The starting design is an 87-residue minibinder that rests two of its helices, helix 1 and helix 4, against a bacterial DNA-binding transcriptional regulator of the IscR family. Every structure and binding outcome described here comes from prediction, and none has been measured.

Target sequence: MKISSKFTVAVHTLLCIYRFKKEYKVTSDFIAGSTGVNPVIIRRTLISLKAAGLVNVAAGTGGAELAVKPEDFTLFDIYKASGSMEENIFGFHEQPNPACPVGKNIHNILDSHLADAQKAFEQKLATVKFSDLAAELKKAESARSGTQLRT

Starting design: SVPEDIIDVADDVIKETYKYFKKKGDEEVVRRYLIFREKRRKGEATYQDRLDMLELQYAKALKDPEFNKELADLLKELIEIFEKALQ

Folding the sequences together gives this model.
């Protein structure tokens, strides 16, 4: 099972909003240019982020801006906001045979372990603040500039 | 009911997917889209009209390995939304 690209698109969208708000009107078309995905995907993403209270989106063709300080939300908040939580890391086959002792009992045996693994995954995402990513981006930009003199 | 901004996304997805299949020469998608577009222009497009377009486009997308995965996933999500709204 793989995690949907909804999450990484949402993170990329928020980083674009953070990085470029002072220089540009950060619209779905602008973000689409950076992410390489269709603008309609960005529009859907912005609806989800707005519903979760992470962004404000101006009416019409207006741009987006963060609604929460970068240090006040995490990758787990973004994971929830993007709709990614509706798909657990693990899928489960739908019709184990109850006439088999293994099939009868597989949920009883396995379910709590899968739930614990899912929770550990979510808790790990919760340790990363959005401001951490923003700082890493700034550091990456400075390192690239530092290899070439700007006079 | 379906929120207005989701209806707008659905109509945009239907249009983007139409453009893709028009370039591929899919006459069924083109014909059905033109009917849908006229209903939309008149303010007469229903939830069922949107669901019918989304289902056609998703079925075509599943048969096309070059079709964009993110758009296919969004088509599926929108189908589920409109199905729930029509229950």
């Amino acid at each position: 099972m793989k995690i949907s690209s909804k999450f990484t698109v949402a993170v990329h969208t928020l980083l674009c909003i953070y990085r470029f708000k002072k220089e540009y009107k950060v619209t779905s078309d602008f973000i689409a240019g950076s992410t390489g995905v269709n603008p309609v995907i960005i529009r859907r993403t912005l609806i989800s982020l707005k519903a979760a209270g992470l962004v404000n989106v101006a009416a019409g063709t207006g741009g987006a801006e963060l609604a929460v300080k970068p240090e006040d939300f995490t990758l787990f908040d973004i994971y929830k906001a993007s709709g990614s939580m509706e798909e657990n890391i693990f899928g489960f086959h739908e019709q184990p045979n109850p006439a088999c002792p293994v099939g009868k009992n597989i949920h009883n045996i396995l379910d709590s372990h899968l739930a614990d693994a899912q929770k550990a995954f979510e808790q790990k995402l919760a340790t990363v603040k959005f401001s951490d990513l923003a700082a890493e981006l700034k550091k990456a930009e400075s390192a690239r500039s530092g290899t070439q003199l700007r006079t | 009911s379906v929120p207005e901004d989701i209806i707008d996304v659905a109509d945009d997805v239907i249009k983007e997917t139409y453009k893709y299949f028009k370039k591929k020469g899919d006459e069924e998608v083109v014909r059905r889209y033109l009917i849908f577009r006229e209903k939309r222009r008149k303010g007469e497009a229903t939830y069922q009209d949107r669901l019918d377009m989304l289902e056609l486009q998703y079925a075509k997308a599943l048969k096309d390995p070059e079709f964009n995965k993110e758009l296919a996933d969004l088509l599926k999500e929108l189908i589920e939304i409109f199905e729930k709204a029509l229950q």

The binder sits mainly on one target helix, which presents hydrophobic Val40, Ile41 and Ile47 alongside positively charged Arg43 and Arg44. From binder helix 1, Asp5, Ile6, Val9 and Val13 cover this surface, while Asp12 forms a salt bridge with target Arg43 and Glu16 hydrogen-bonds to Asn38 in the adjoining target loop.

From binder helix 4, Glu70, Leu71 and Leu74 gather around target Ile41. Glu70 also hydrogen-bonds to target Ser5, and binder Glu77 pairs with target Lys6 and Arg44. Each variant is compared with the baseline, the best design up to that point, and every swap is in the binder.

## Variant 1: Glu77Leu

What happens when an acid on helix 4 becomes hydrophobic?

Prediction: Glu77Leu is inferior by the score. Glutamate forms salt bridges with target Lys6 and Arg44, whereas leucine lies against target Val40 and Arg43, with the binder in a different pose. The charge pairing probably helps hold helix 4 in position.

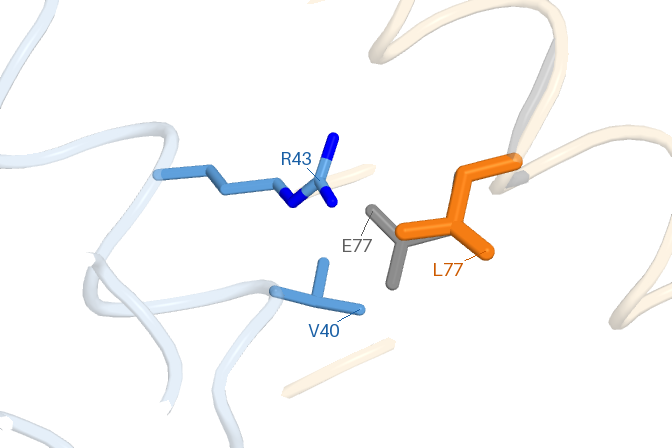
Glu77Leu with the old binder laid onto the new pose, showing the old side chain in gray, the new one in orange, and target Val40 and Arg43 in blue. Throughout, dashed lines are the polar contacts of just the one model drawn; a bond that most other predictions lack is treated as absent in the text.

## Variant 2: Asp5Glu

Does a longer acid near the start of helix 1 make a difference?

Prediction: Asp5Glu scores about level with the baseline and is not kept. Glutamate retains the contact with target Ile47 and adds a salt bridge to target Lys50. Such a pair may barely repay the cost of shedding water and restraining two flexible side chains.

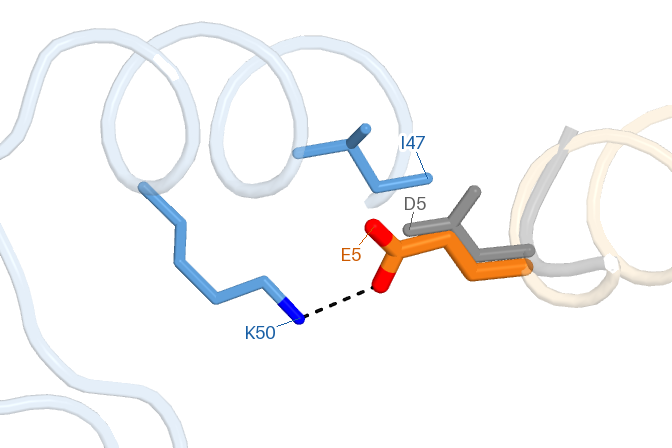
Asp5Glu beside target Ile47 and Lys50.

## Variant 3: Thr17Val

What if a hydroxyl on helix 1 gives way to a methyl group?

Prediction: Thr17Val leaves modelled binding essentially unchanged, so the baseline stays. Neither side chain makes a consistent target contact. Elsewhere, binder Glu77 loses its salt bridge to target Lys6, suggesting that this particular pairing is dispensable.

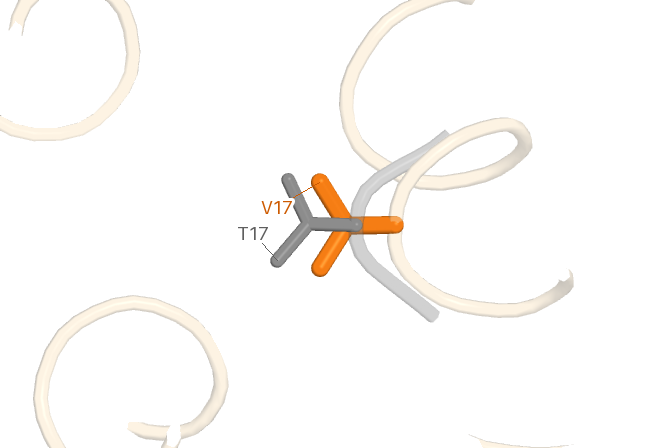
Thr17Val, with no target residue near enough to be drawn.

## Variant 4: Glu77Asp

How does position 77 respond to the same charge on a shorter side chain?

Prediction: Glu77Asp is expected to impair binding. The binder shifts, and aspartate pairs with target Arg43 in place of Lys6 and Arg44. Taken with the leucine variant, this suggests that the position needs both glutamate's charge and its reach.

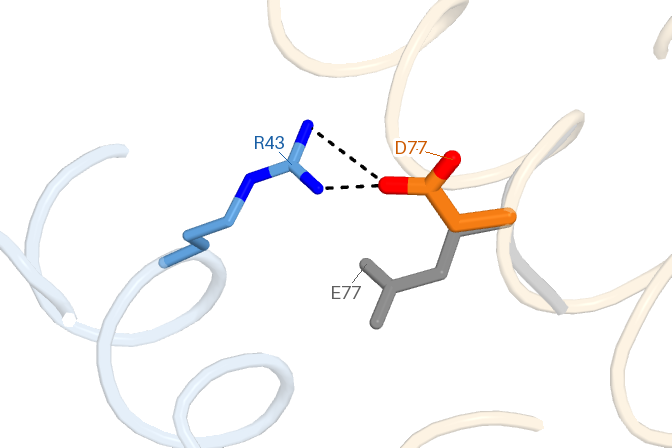
Glu77Asp near target Arg43, with the old binder laid onto the new pose.

## Variant 5: Val9Leu

What does a larger hydrophobic residue do at position 9 of helix 1?

Prediction: With Val9Leu the modelled interface improves, and this variant becomes the baseline. Valine rests on target Arg44 alone, while leucine also reaches Val40 and Ile47. Covering more nonpolar surface plausibly outweighs the contacts lost elsewhere, between binder Ile6 and target Arg44 and between binder Glu77 and target Lys6.

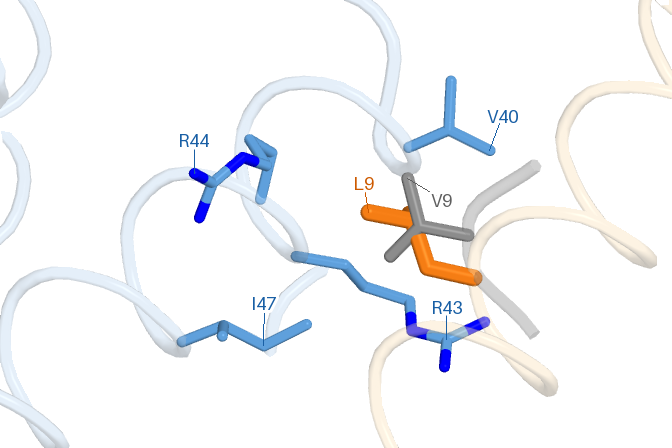
Val9Leu among target Val40, Arg43, Arg44 and Ile47.

## Variant 6: Glu16Lys

What follows from reversing the charge at position 16 of helix 1?

Prediction: Glu16Lys is far inferior by the score. In this baseline, glutamate only grazes target Asn38 and Val40, yet with lysine the binder cannot be placed reliably. Such light contacts do not explain the loss, but repulsion from the target's arginines might.

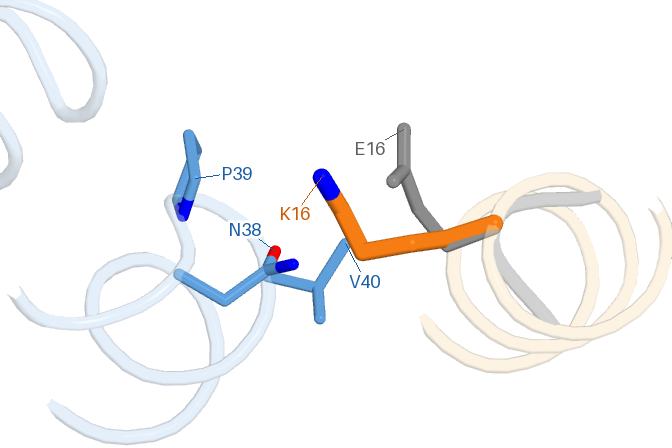
Glu16Lys laid onto the earlier design's pose, near target Asn38, Pro39 and Val40.

## Variant 7: Asp8Asn

Does it matter if the acid at position 8 becomes a neutral amide?

Prediction: Asp8Asn makes little difference to the score and is set aside. Both versions of this helix 1 residue merely brush target Arg43, so the charge here seems to contribute little.

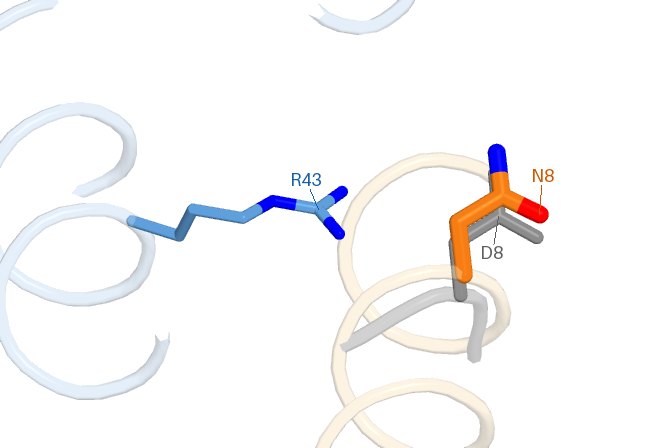
Asp8Asn next to target Arg43.

## Variant 8: Glu16Arg

How does arginine fare at position 16?

Prediction: Glu16Arg is predicted to impair binding severely. Glutamate's faint contacts with target Asn38 and Val40 give way to a complex with no dependable arrangement. Arginine and lysine differ in shape and hydrogen bonding, which points to their shared positive charge as the likely problem.

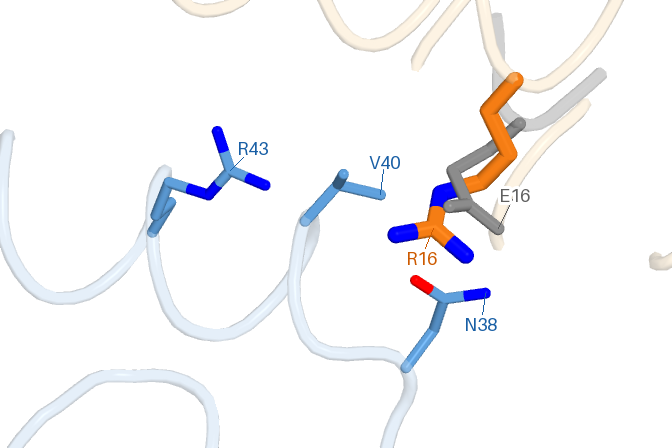
Glu16Arg with target Asn38, Val40 and Arg43.

## Variant 9: Asp5Glu

Does glutamate at position 5 behave differently now that Leu9 sits a helical turn away?

Prediction: Asp5Glu again leaves modelled binding about where it was, and Asp5 stays. As before, both acids touch target Ile47, and glutamate adds a salt bridge to target Lys50. An extra contact need not bring a net benefit.

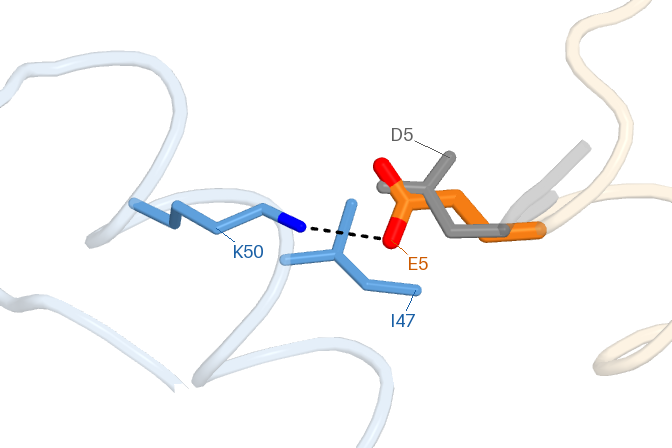
Asp5Glu shown against target Ile47 and Lys50.

## Variant 10: Lys69Phe

What does an aromatic ring do in place of a lysine on helix 4?

Prediction: Lys69Phe is comparable by the score and is not carried forward. Lysine has no lasting contact with the target, and phenylalanine only skims target Lys2. The position appears too peripheral for the ring to matter.

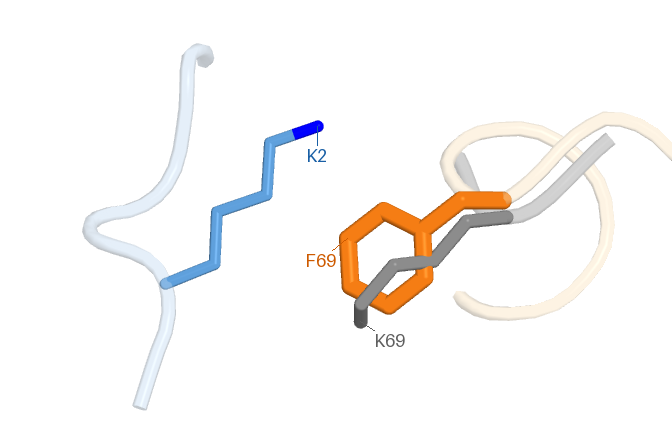
Lys69Phe near target Lys2.

## Variant 11: Val13Leu

What if the valine at position 13 of helix 1 grows by a carbon?

Prediction: Val13Leu is superior by the score and joins Val9Leu in the baseline. Both side chains sit against target Val40, but their neighbours adjust. Binder Glu16 regains its hydrogen bond to target Asn38 and settles against Val40. Binder Leu9 picks up target Arg43, while it and binder Leu74 lose contact with Val40. The gain may reflect a better seating of helix 1, perhaps helped by leucine's greater preference for helices.

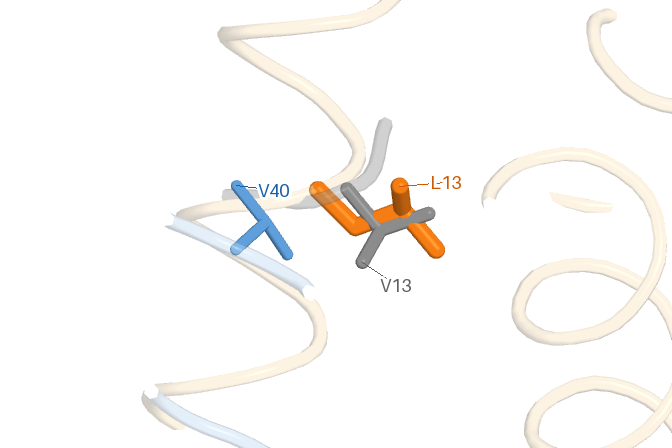
Val13Leu against target Val40.

## Variant 12: Leu13Arg

What happens with a long, charged residue at the same position?

Prediction: The modelled interface deteriorates sharply with Leu13Arg. Leucine covers target Val40, but the arginine variant finds no convincing way to dock. A positive charge is probably ill suited to a nonpolar spot on a helix that already carries arginines.

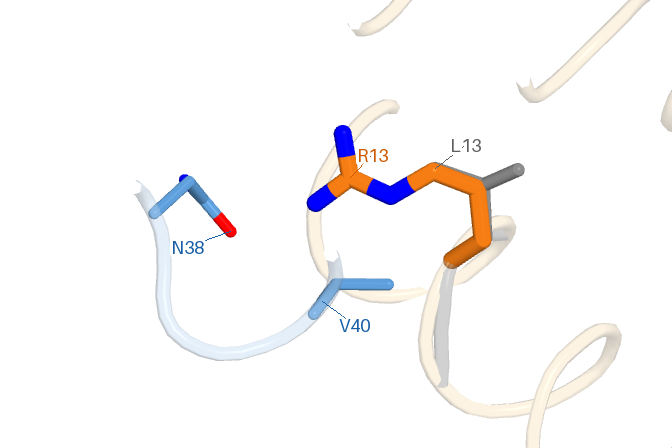
Leu13Arg laid onto the earlier design's pose, beside target Asn38 and Val40.

## Variant 13: Glu16Lys

With Leu13 in place, how does lysine do at position 16?

Prediction: Glu16Lys is again far inferior by the score. The baseline glutamate hydrogen-bonds to target Asn38 and nestles against both it and Val40. The variant adopts another pose, with lysine against target Arg44, bringing like charges together. This supports the idea that positive residues are unwelcome here.

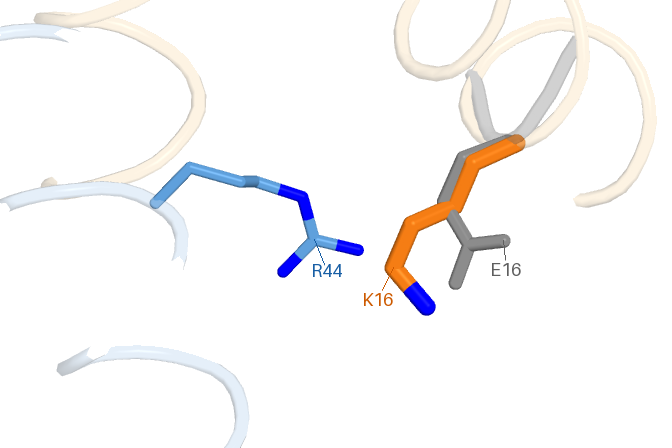
Glu16Lys by target Arg44, with the old binder laid onto the new pose.

## Variant 14: Asp5Thr

What does a neutral, branched residue do at position 5?

Prediction: Asp5Thr is expected to impair binding. Aspartate lies against target Ile47, which threonine hardly reaches. Both acids maintain that contact and score alike, so the cost may come from looser packing, the missing negative charge, or both.

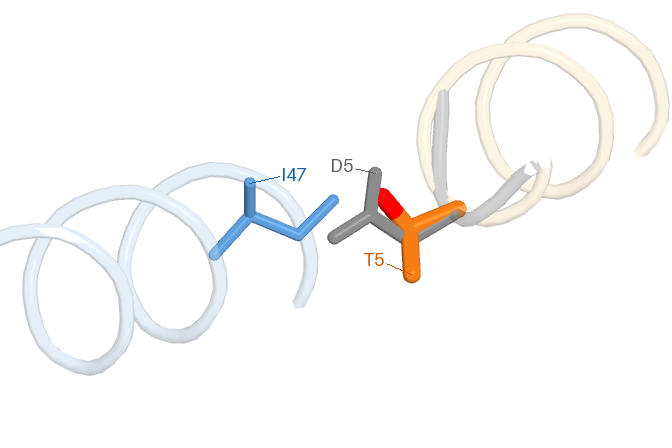
Asp5Thr beside target Ile47.

## Variant 15: Leu74Glu

What if a helix 4 leucine next to target Arg44 becomes an acid?

Prediction: With Leu74Glu the modelled interface deteriorates. Glutamate keeps leucine's contacts with target Ile41 and Arg44 and adds a salt bridge to the arginine, while binder Leu9 regains target Val40. The contacts alone do not explain the decline. One possibility is that partly burying a charge beside Ile41 costs more than the bridge returns.

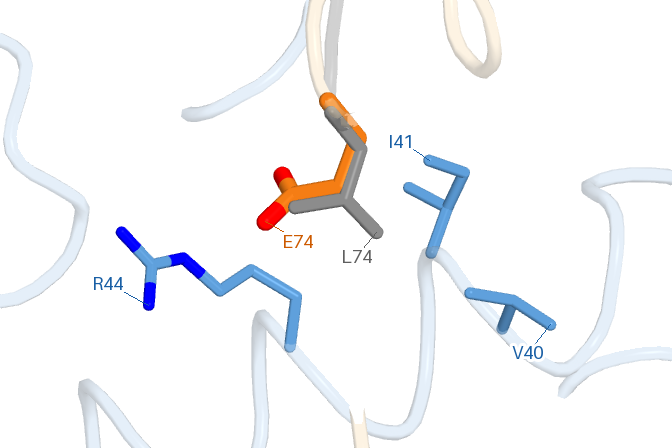
Leu74Glu with target Val40, Ile41 and Arg44.

## Variant 16: Leu74Tyr

How does position 74 respond to an aromatic side chain?

Prediction: Leu74Tyr is predicted to impair binding greatly. Tyrosine still meets target Arg44 but trades Ile41 for Val40, and binder Ile6 loses touch with target Ile47. The bulky ring may disturb the fit of both binder helices.

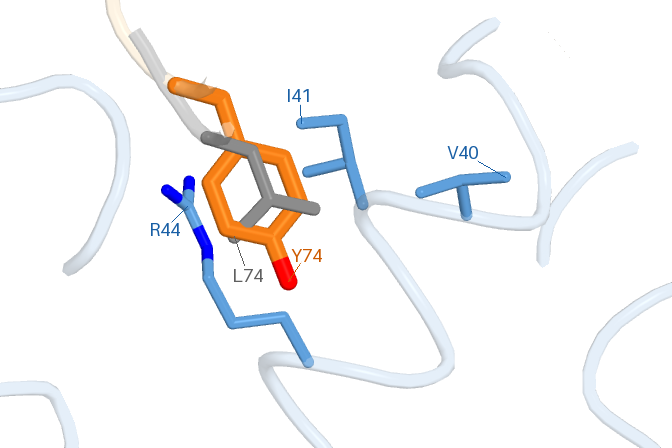
Leu74Tyr among target Val40, Ile41 and Arg44.

## Variant 17: Leu13Gln

What about a polar but uncharged residue at position 13?

Prediction: Leu13Gln is inferior by the score. The pose changes, and leucine's contact with target Val40 is replaced by a hydrogen bond to target Arg44. Since glutamine and arginine both fall short, hydrophobic cover for Val40 looks like this position's main job.

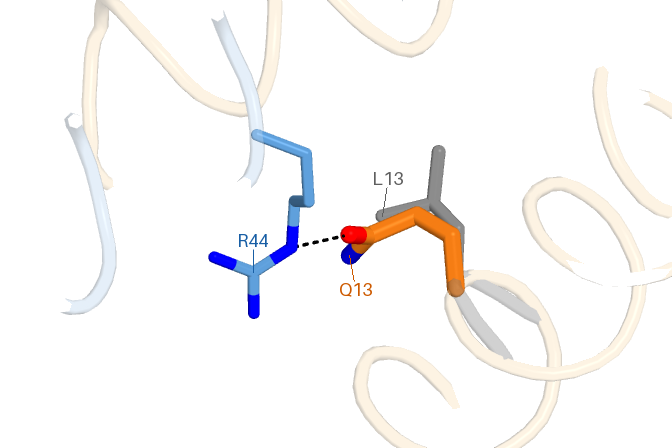
Leu13Gln near target Arg44, with the old binder laid onto the new pose.

## Variant 18: Glu16Asp

Does the length of the acid matter at position 16?

Prediction: Glu16Asp holds roughly even by the score, and the baseline keeps glutamate. Aspartate preserves the hydrogen bond to target Asn38 and the contact with target Val40. Unlike position 77, this site seems to accept either acid.

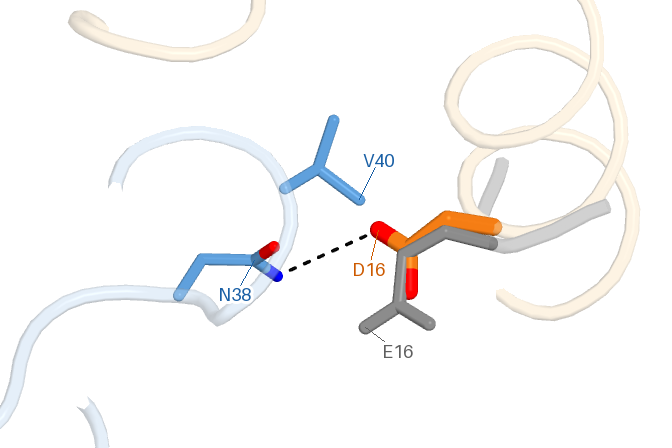
Glu16Asp next to target Asn38 and Val40.

## Variant 19: Leu71Met

What changes when a branched hydrophobic residue on helix 4 becomes an unbranched one?

Prediction: Leu71Met is computed to impair binding. Leucine touches target Asn38, Val40 and Ile41, while methionine misses Val40. Binder Glu16 also loses its hydrogen bond to Asn38, so leucine's shape may help organize this end of the interface.

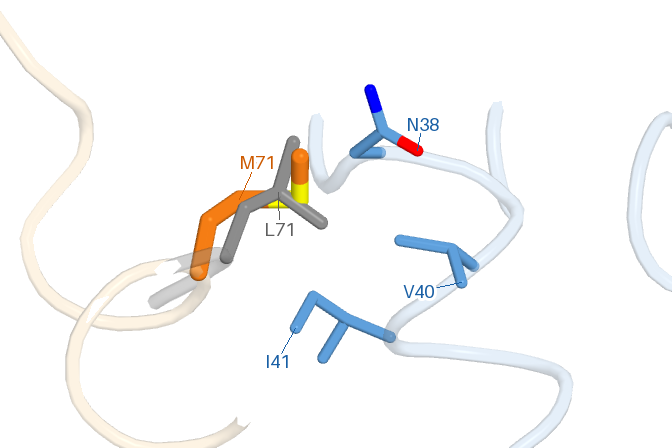
Leu71Met with target Asn38, Val40 and Ile41.

## The best design and what the target wants

The best design is Val9Leu+Val13Leu. It is far superior to the starting design by the score, and its interface is predicted with confidence.

Final design: SVPEDIIDLADDLIKETYKYFKKKGDEEVVRRYLIFREKRRKGEATYQDRLDMLELQYAKALKDPEFNKELADLLKELIEIFEKALQ

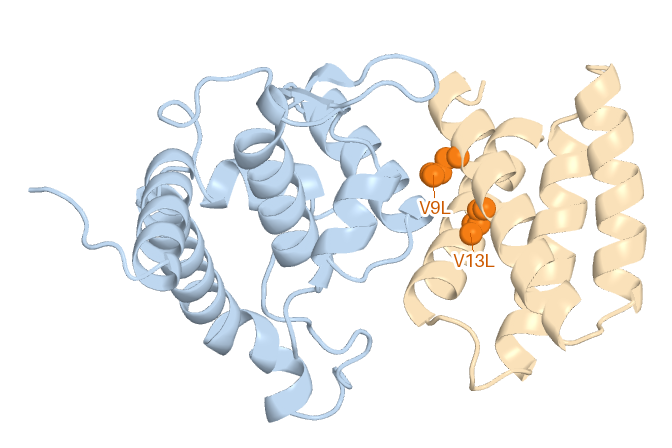
The whole final complex, with the target in pale blue, the binder in pale orange and the side chains of Val9Leu+Val13Leu as orange spheres.

The predictions favor a leucine-rich centre. On binder helix 1, Leu9 spans target Arg43, Arg44 and Ile47, Leu13 covers target Val40, and Ile6 adds to the packing on Ile47. On helix 4, Leu71 fits against target Asn38, Val40 and Ile41, and Leu74 against target Ile41 and Arg44.

Around that centre, they favor acids. Binder position 77 does best with glutamate, which reaches target Arg44. Either acid serves at position 16, facing target Asn38, and at position 5, beside target Ile47. Binder Asp12 pairs with target Arg43 and Glu70 rests on target Ile41, though no swap tests them or Ile6. The swaps at peripheral positions 8, 17 and 69 change little.

Above all, the predictions argue against positive charge at binder positions 13 and 16 and a bulky tyrosine at 74. They also disfavor threonine at 5, glutamine at 13, methionine at 71, glutamate at 74, and leucine or aspartate at 77. In these models, the target rewards snug leucine packing bordered by well-placed negative charge more than it rewards extra salt bridges.